Variants of an antibody Fv against the toxin RelE

Target, the addiction module toxin RelE: MRIYSKSTLIEFWKKNPKSEKQLRAFYSIIKNTEFKNSNEVIALFNTADVVKDGKIIFNICRNDFRLIVKFNYQKHAAFIRFIGTHKEYDKLNIESL

Starting Fv, heavy and light variable domains: VH: QVQLVQSGAEVKKPGSSVKVSCKASGYTFSDYEISWVRQAPGQGLEYLGIINILFEGTNYNEKFKGRVTITADKSTSTAYMELSSLRSEDTAVYYCARGTNIRTKRSGAMGVWGQGTMVTVSS VL: DVVMTQSPLSLPVTLGQPASISCRSSQSLVYKNGKSLLYWFQQRPGQSPRRLIYEASNRDSGVPDRFSGSGSGTDFTLKISRVEAEDVGVYYCMQSLKGRQTFGQGTKLEIK

In silico complex, binder last:
């Protein structure tokens, strides 16, 4: 999948250094994998949660951080919509992302 | 040789908690998921939850959400399952099982199982 | 949740004869290129479960070729071409959709 964007992840891990190793691993896995639908994503990431509009929620560093990615399977693209703490996540309207 | 070795049998009182360990060897621990399953005496298999070792994210069977906590220690290649507020109906054999390899993308739900841990809850 | 229903729940078989176990899911298990996220396990008396079949039809390494899996979508079958004494135990199907794994009730295979 083409992933948009690595810079969003880089900005986050500069402020949250403990996340860097896992976010680099996440980026690499998504970049080097083709997914045709959400079932394929969940089959690889059995702990992820599917929500509306092609969005999938991932945990990074246990429960410290939430990562929300919107997938467009037809365009072979993955869009980083949110990366933040669970407190920041609790304030979100996921539908607006 | 790939192995999952679990902690020994436990006898617990109602209202207490139990923490079962599952030590992995013979493979790269962080590349795989670990599932937890239980089996009450004379009953079938029941899923409890799963952990992605690399990211340490979890997903739980809703029946047990709030009572079950699954964790991992990468430095010792050990996964843990803790069940709180124990009741007599929690008497079961508890298993860990190795799941999907998230780096090689091999599909592999529950391909390797631990030996099981008997947990008895009685007053 | 996806409900898995096995049939029969008890299966007495004469040694050397074939056996067949059915598994039905409440939802389609189709995953990738027509593959289904369905798995078969054997639990011999007093032992941990052992995976026999992954993705509906693929035998695990070391599983005898008398075991075969078939089916797609919602209807699946495990077959044993010639039952041996060591095949006694309980057989479970399982689905792994969304990582919320659910098991069938189990089928107890016995030699009559």

The site on RelE combined a helical surface, including Gln22, Phe26, Glu40 and Leu44, with the loop from Phe45 to Thr47 and a strand and loop from Asn59 to Arg62. The heavy chain faced most of it, while the light chain lay near target Asn39 and Glu40. Residues are numbered sequentially along each chain, not by an antibody scheme.

All structures and outcomes here are predictions about the interface, with no experiment behind them. Each design was built on and compared with the current lead, initially the starting Fv.

1. The first design put aspartate in place of heavy Glu56 and leucine in place of heavy Ile102. Glu56, in CDR-H2, had formed a salt bridge with target Arg62, and Ile102, in CDR-H3, had rested on target Leu44. Predicted binding was far weaker, and no reliable pose emerged. Aspartate keeps the charge but may have been too short to reach the arginine.

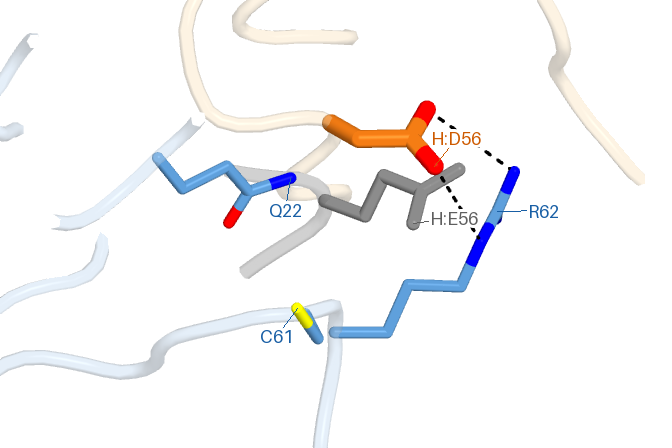
Aspartate (orange) in place of heavy Glu56 (gray), with target Gln22, Cys61 and Arg62 (blue). Only one of the repeated predictions is pictured each time, with dashes for its possible hydrogen bonds; some don't hold up in repeat predictions, and the text doesn't count them.

2. Leucine in place of heavy Ile102, beside target Leu44, was next tried alone. It was predicted to be neutral, and the lead stayed unchanged. Leucine also met Leu44, although heavy Lys105 lost its hydrogen bond to target Thr33. This tolerance pointed to the aspartate as the likelier problem in design 1.

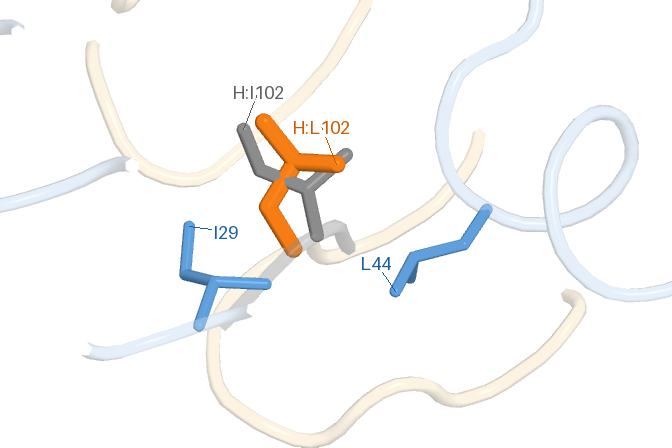
Leucine in place of heavy Ile102, with target Ile29 and Leu44.

3. Leucines went in place of heavy Asn52 and heavy Ile102, which had touched target Thr47 and Leu44 respectively. The design came out far behind in the prediction and could not be placed with confidence. Given design 2, position 52 was the probable cause: a small polar amide may suit the surroundings of Thr47 better than a hydrocarbon.

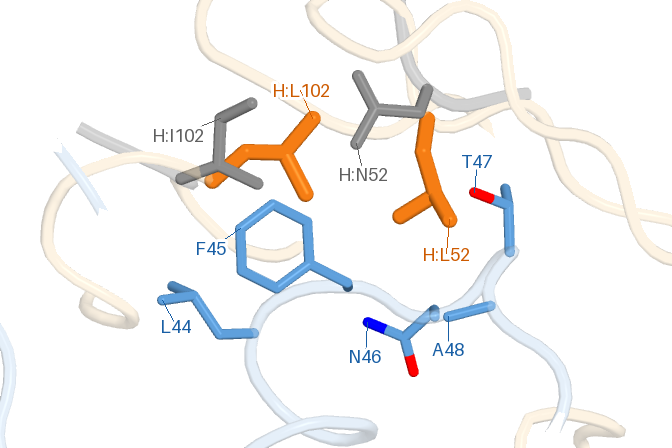
Leucines at heavy 52 and 102, overlaid on the lead's pose near target Leu44 to Ala48.

4. Glutamine in place of heavy Ile50 was paired with arginine in place of heavy Asn52. The old residues had lain against target Asn46 and Thr47. The pair was predicted to destabilize the complex severely, leaving its geometry uncertain. Longer side chains may have crowded this target loop, but neither edit was tested alone.

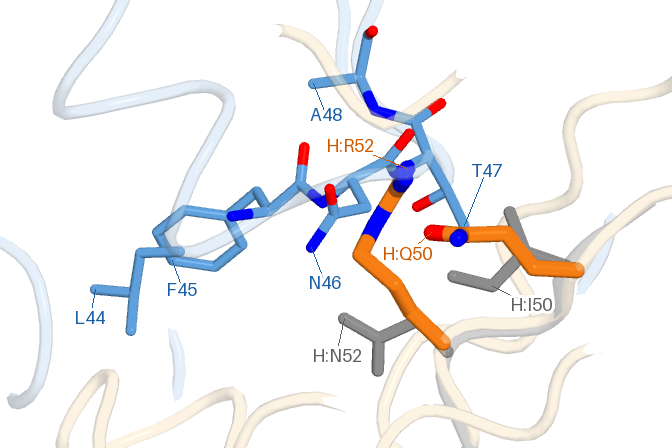
Glutamine at heavy 50 and arginine at heavy 52, overlaid on the lead's pose near target Leu44 to Ala48.

5. Arginine in place of heavy Lys105 accompanied leucine in place of heavy Ile102. Both old residues had touched target Leu44, and the lysine had also hydrogen-bonded to target Thr33. Predicted binding was much weaker, with no dependable pose. Since the leucine alone was tolerated, arginine's broad guanidinium group probably fitted poorly, despite carrying the same charge as lysine.

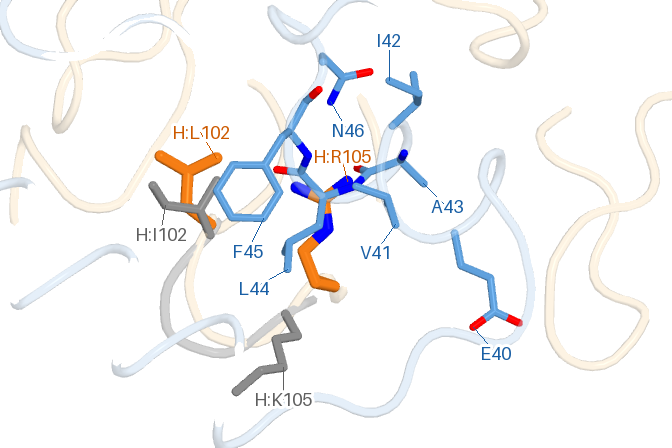
Arginine at heavy 105 and leucine at heavy 102, overlaid on the lead's pose near target Glu40 to Asn46.

6. This design had threonine in place of heavy Leu54, whose backbone had bonded to target Gln22, and tyrosine in place of light Gly99, which had grazed target Ile42 and Asn46. The edits were predicted to be strongly deleterious, and no clear binding mode remained. The ring may have lacked room, or the branched threonine may have shifted CDR-H2.

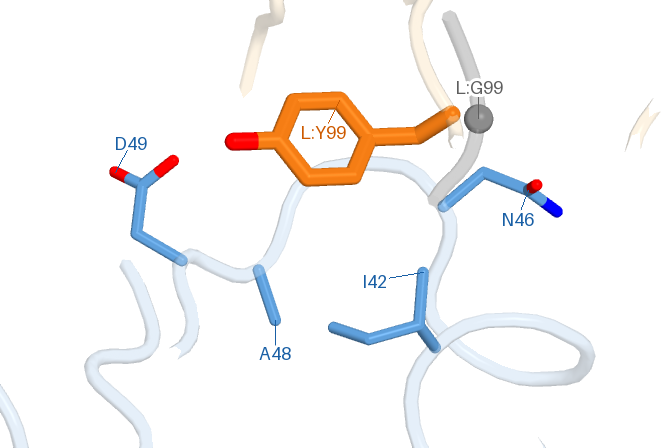
Tyrosine in place of light Gly99, overlaid on the lead's pose near target Ile42, Asn46, Ala48 and Asp49.

7. Proline went in place of heavy Phe55, which had nestled among target Gln22, Ala25, Phe26, Ile29, Phe45 and Ile60 and shared a backbone hydrogen bond with target Arg62. The edit was predicted to weaken binding greatly. No trustworthy pose resulted, plausibly because proline cannot fill this largely hydrophobic pocket, restricts the backbone and has no amide hydrogen to donate.

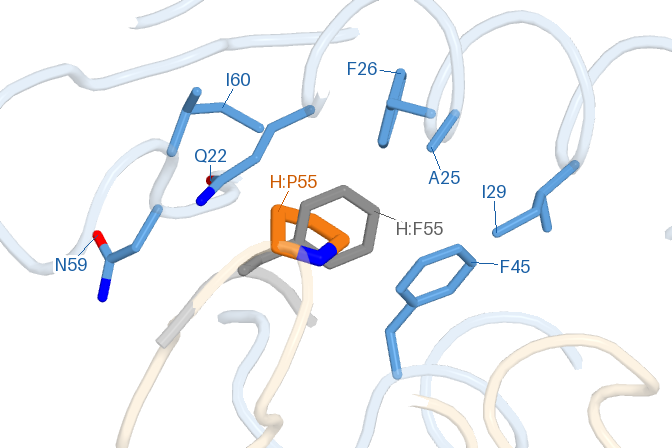
Proline in place of heavy Phe55, overlaid on the lead's pose near target Phe26, Ile29, Phe45 and Ile60.

8. Asparagine in place of heavy Phe55, the pocket residue, came with glutamine in place of heavy Gly57, which had brushed target Thr47, Asn59 and Arg62. The design fell far behind in the prediction, without a settled pose. A small polar group probably suited the pocket badly, although bulk at position 57 could also have contributed.

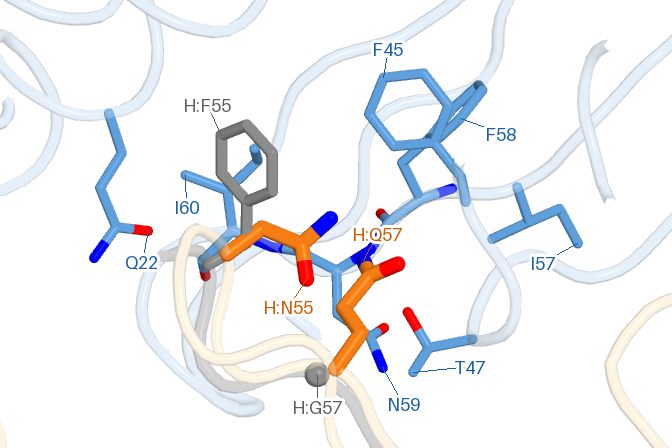
Asparagine at heavy 55 and glutamine at heavy 57, overlaid on the lead's pose near target Phe45, Thr47, Asn59 and Ile60.

9. In CDR-L1, serine went in place of light Lys32, which had leaned on target Glu40. The edit was predicted to strengthen binding, and this design became the current lead. Serine touched target Lys36 and hydrogen-bonded to Glu40 through both side chain and backbone, while light Tyr31 lost contact with target Ala43. Lysine had made no salt bridge, so a short hydroxyl probably served Glu40 better, and it removed a positive charge near Lys36.

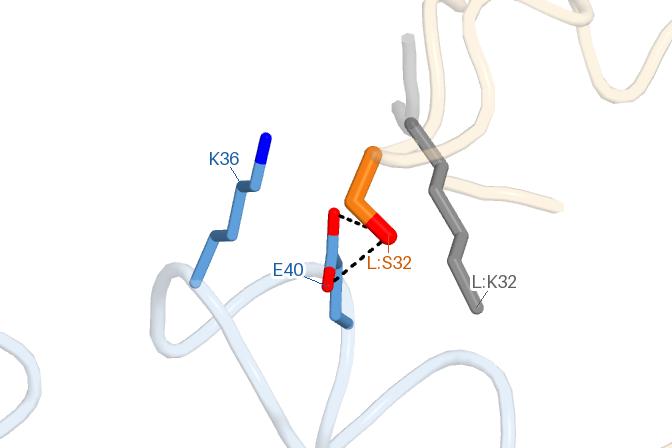
Serine in place of light Lys32, with target Lys36 and Glu40.

10. Tyrosine went in place of heavy Phe55, in the pocket by target Phe26 and Phe45, and aspartate in place of heavy Gly57, which had skimmed target Thr47 and Asn59. The pair was predicted to destabilize the complex greatly, and the new contacts could not be assigned. Burying either a hydroxyl or a charge might have been costly.

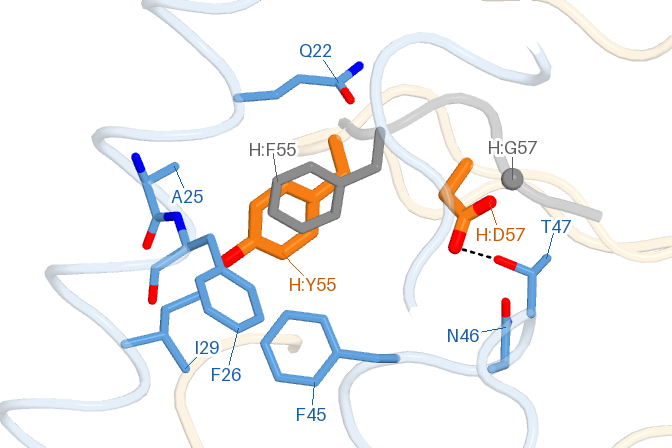
Tyrosine at heavy 55 and aspartate at heavy 57, with target Phe26, Ile29, Phe45 and Thr47.

11. Leucine in place of heavy Lys105 was combined with lysine in place of light Ser32. Lys105 had bonded to the backbone of target Asn32 and touched target Thr33 and Leu44, while the serine had bonded to target Glu40. Predicted binding was far weaker, with no credible pose. Reversing design 9 presumably cost something, and leucine could not have replaced the hydrogen bond of Lys105.

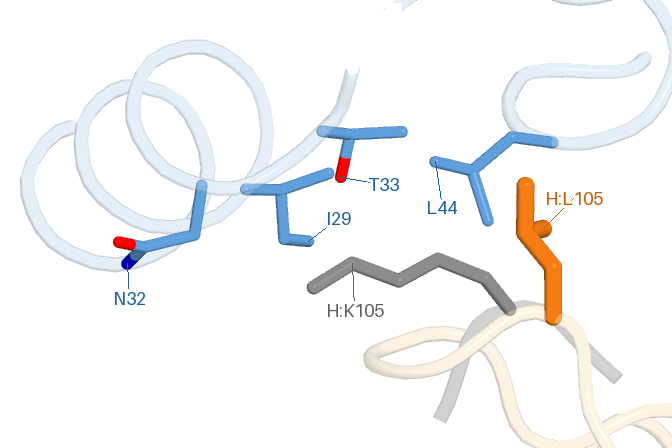
Leucine in place of heavy Lys105, with target Ile29, Asn32, Thr33 and Leu44.

12. Serine went in place of heavy Gly57, lightly touching target Thr47 and Asn59, and leucine in place of heavy Ile102, on target Leu44. The design came out ahead in the prediction, and both edits entered the current lead. Serine hydrogen-bonded to Thr47 and packed against Asn59, while leucine reached target Phe45 as well as Leu44. Among other shifts, light Tyr31 gained a backbone bond to target Asn37 and light Ser32 lost its backbone bond to target Glu40. The leucine's earlier neutrality suggested a role for serine, but serine was never tested alone.

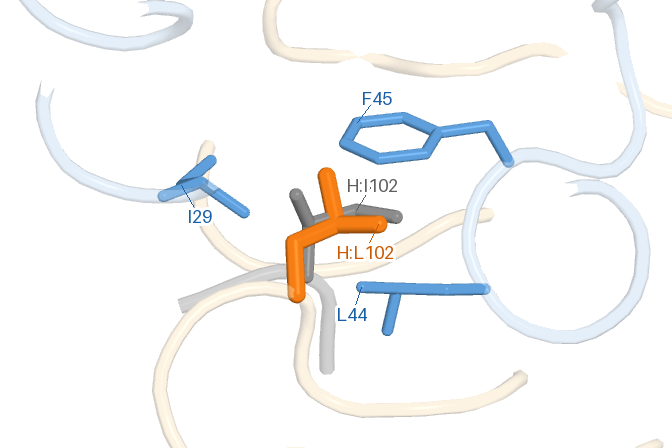
Leucine in place of heavy Ile102, with target Ile29, Leu44 and Phe45.

13. Alanine went in place of light Asn33, which had made only glancing contact with target Lys36. The edit was predicted to be beneficial and was kept in the current lead. Alanine had no persistent contact with RelE, so the contacts did not explain the gain.

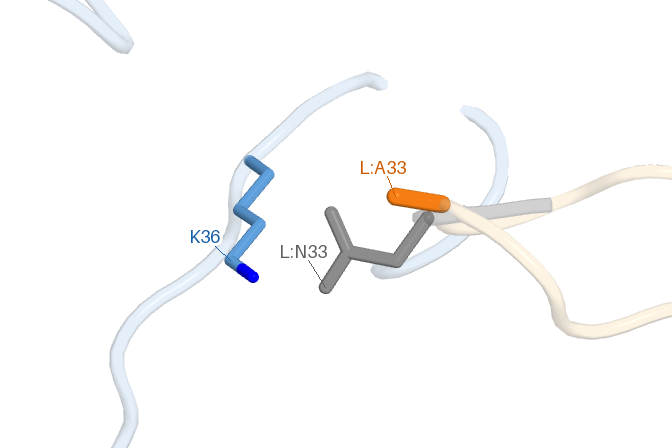
Alanine in place of light Asn33, with target Lys36.

14. Leucine was tried in place of light Ser32, a hydrogen-bond partner of target Glu40. Predicted binding was weaker. Leucine lay against target Lys36 instead, and light Tyr31 lost contact with target Ala43. As with lysine here, the missing bond to Glu40 was the likely weakness.

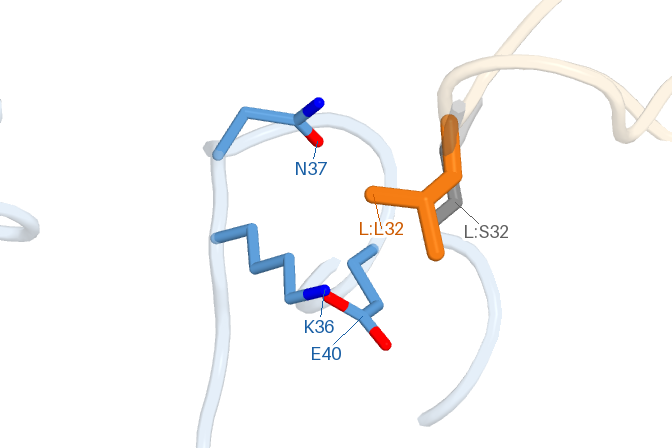
Leucine in place of light Ser32, with target Lys36, Asn37 and Glu40.

15. Valine went in place of heavy Asn59, which had rested on target Thr47. The edit was predicted to be strongly deleterious. Valine still touched Thr47, and light Lys98 reached target Ile42, but heavy Asn52 lost Thr47, heavy Leu102 lost target Phe45, and light Tyr31 lost its bond to target Asn37. The branched side chain may have nudged the whole Fv out of position.

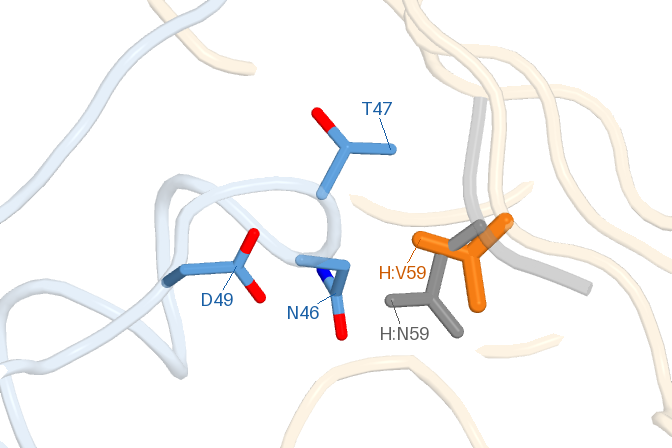
Valine in place of heavy Asn59, with target Asn46, Thr47 and Asp49.

16. Tyrosine in place of heavy Glu33 came with methionine in place of heavy Phe55. Glu33, in CDR-H1, had bonded to the side chain and backbone of target Asn46, and Phe55 had filled the hydrophobic pocket. The pair was predicted to weaken binding. Tyrosine bonded to the backbone of target Leu44 and Asn46, while methionine kept target Phe26 and Ile60 but not Gln22 or Phe45. New backbone bonds, including one from methionine to target Cys61, apparently did not offset the losses, though neither edit could be singled out.

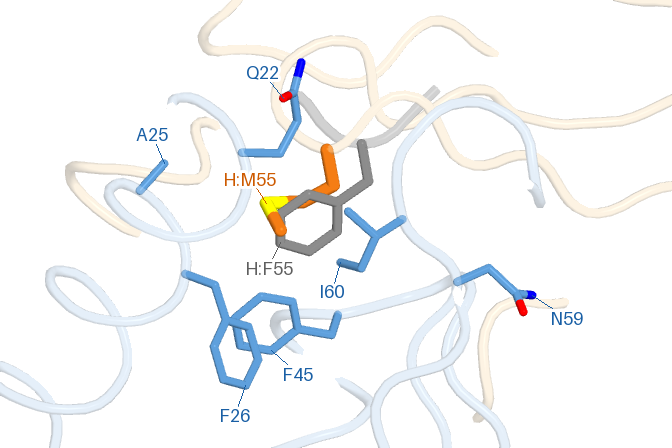
Methionine in place of heavy Phe55, with target Gln22, Phe26, Phe45 and Ile60.

17. Leucine went in place of heavy Glu33, the hydrogen-bond partner of target Asn46. The design came out far behind in the prediction. Leucine touched Asn46 without bonding to it, and heavy Asn52 and light Tyr31 lost contact with target Thr47 and Ala43 respectively. Hydrogen bonding probably mattered here, consistent with the milder loss in design 16, where tyrosine still offered it.

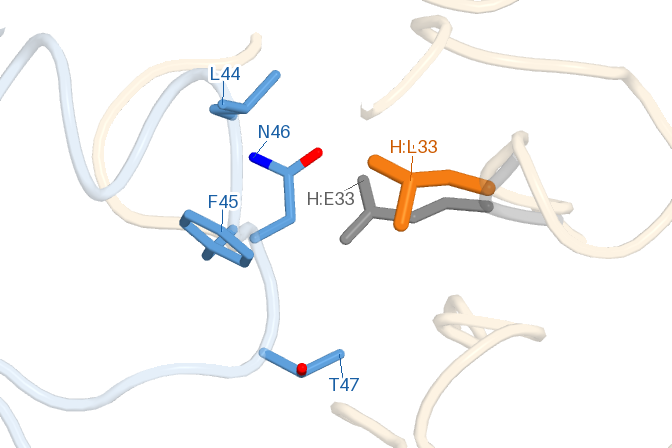
Leucine in place of heavy Glu33, with target Leu44 to Thr47.

18. Glutamine went in place of heavy Ser57, which had bonded to target Thr47 and touched target Asn59. The edit was predicted to destabilize the complex severely. Glutamine kept those contacts and added a bond to the backbone of target Asn59, and heavy Phe55 gained packing. However, heavy Glu33 lost its bond to the backbone of target Asn46, and neither it nor heavy Ile50 still packed against that residue. The longer side chain seemed to gain local contacts at the expense of the hold on Asn46.

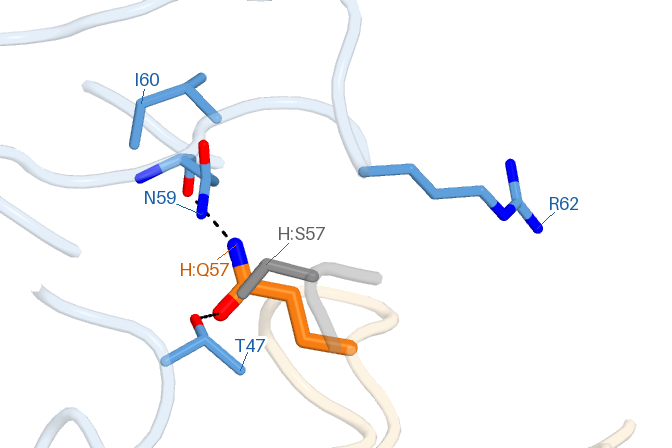
Glutamine in place of heavy Ser57, with target Thr47, Asn59, Ile60 and Arg62.

The best overall was design 13, with predicted binding far stronger than that of the starting Fv. It carried serine at heavy 57, leucine at heavy 102, serine at light 32 and alanine at light 33.

Its sequence: VH: QVQLVQSGAEVKKPGSSVKVSCKASGYTFSDYEISWVRQAPGQGLEYLGIINILFESTNYNEKFKGRVTITADKSTSTAYMELSSLRSEDTAVYYCARGTNLRTKRSGAMGVWGQGTMVTVSS VL: DVVMTQSPLSLPVTLGQPASISCRSSQSLVYSAGKSLLYWFQQRPGQSPRRLIYEASNRDSGVPDRFSGSGSGTDFTLKISRVEAEDVGVYYCMQSLKGRQTFGQGTKLEIK

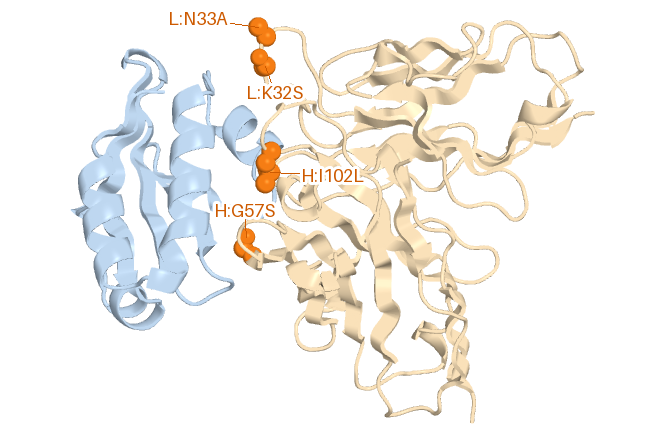
The whole final complex, with RelE pale blue, the Fv pale orange and side chains that differ from the start as orange spheres.

Against this face of RelE, the predictions favored a hydrophobic anchor surrounded by closely fitted polar contacts. The anchor was phenylalanine at heavy 55, among target Phe26, Phe45 and Ile60, and every design replacing it fell behind. At target Asn46 and Thr47, they favored a hydrogen-bonding glutamate at heavy 33, isoleucine at heavy 50, asparagines at heavy 52 and 59, and a small serine at heavy 57. Target Leu44 accepted either leucine or isoleucine at heavy 102. Around these, the preferred designs kept heavy Glu56 for target Arg62, heavy Lys105 for target Thr33, and light Ser32 for target Glu40, with alanine beside it at light 33.

The predictions disfavored hydrocarbon side chains in place of the polar partners of target Glu40, Asn46 and Thr47, as well as bulk at heavy 57 and possibly light 99. Even charge-preserving edits at heavy 56 and 105 appeared risky, although these were tried only alongside another edit.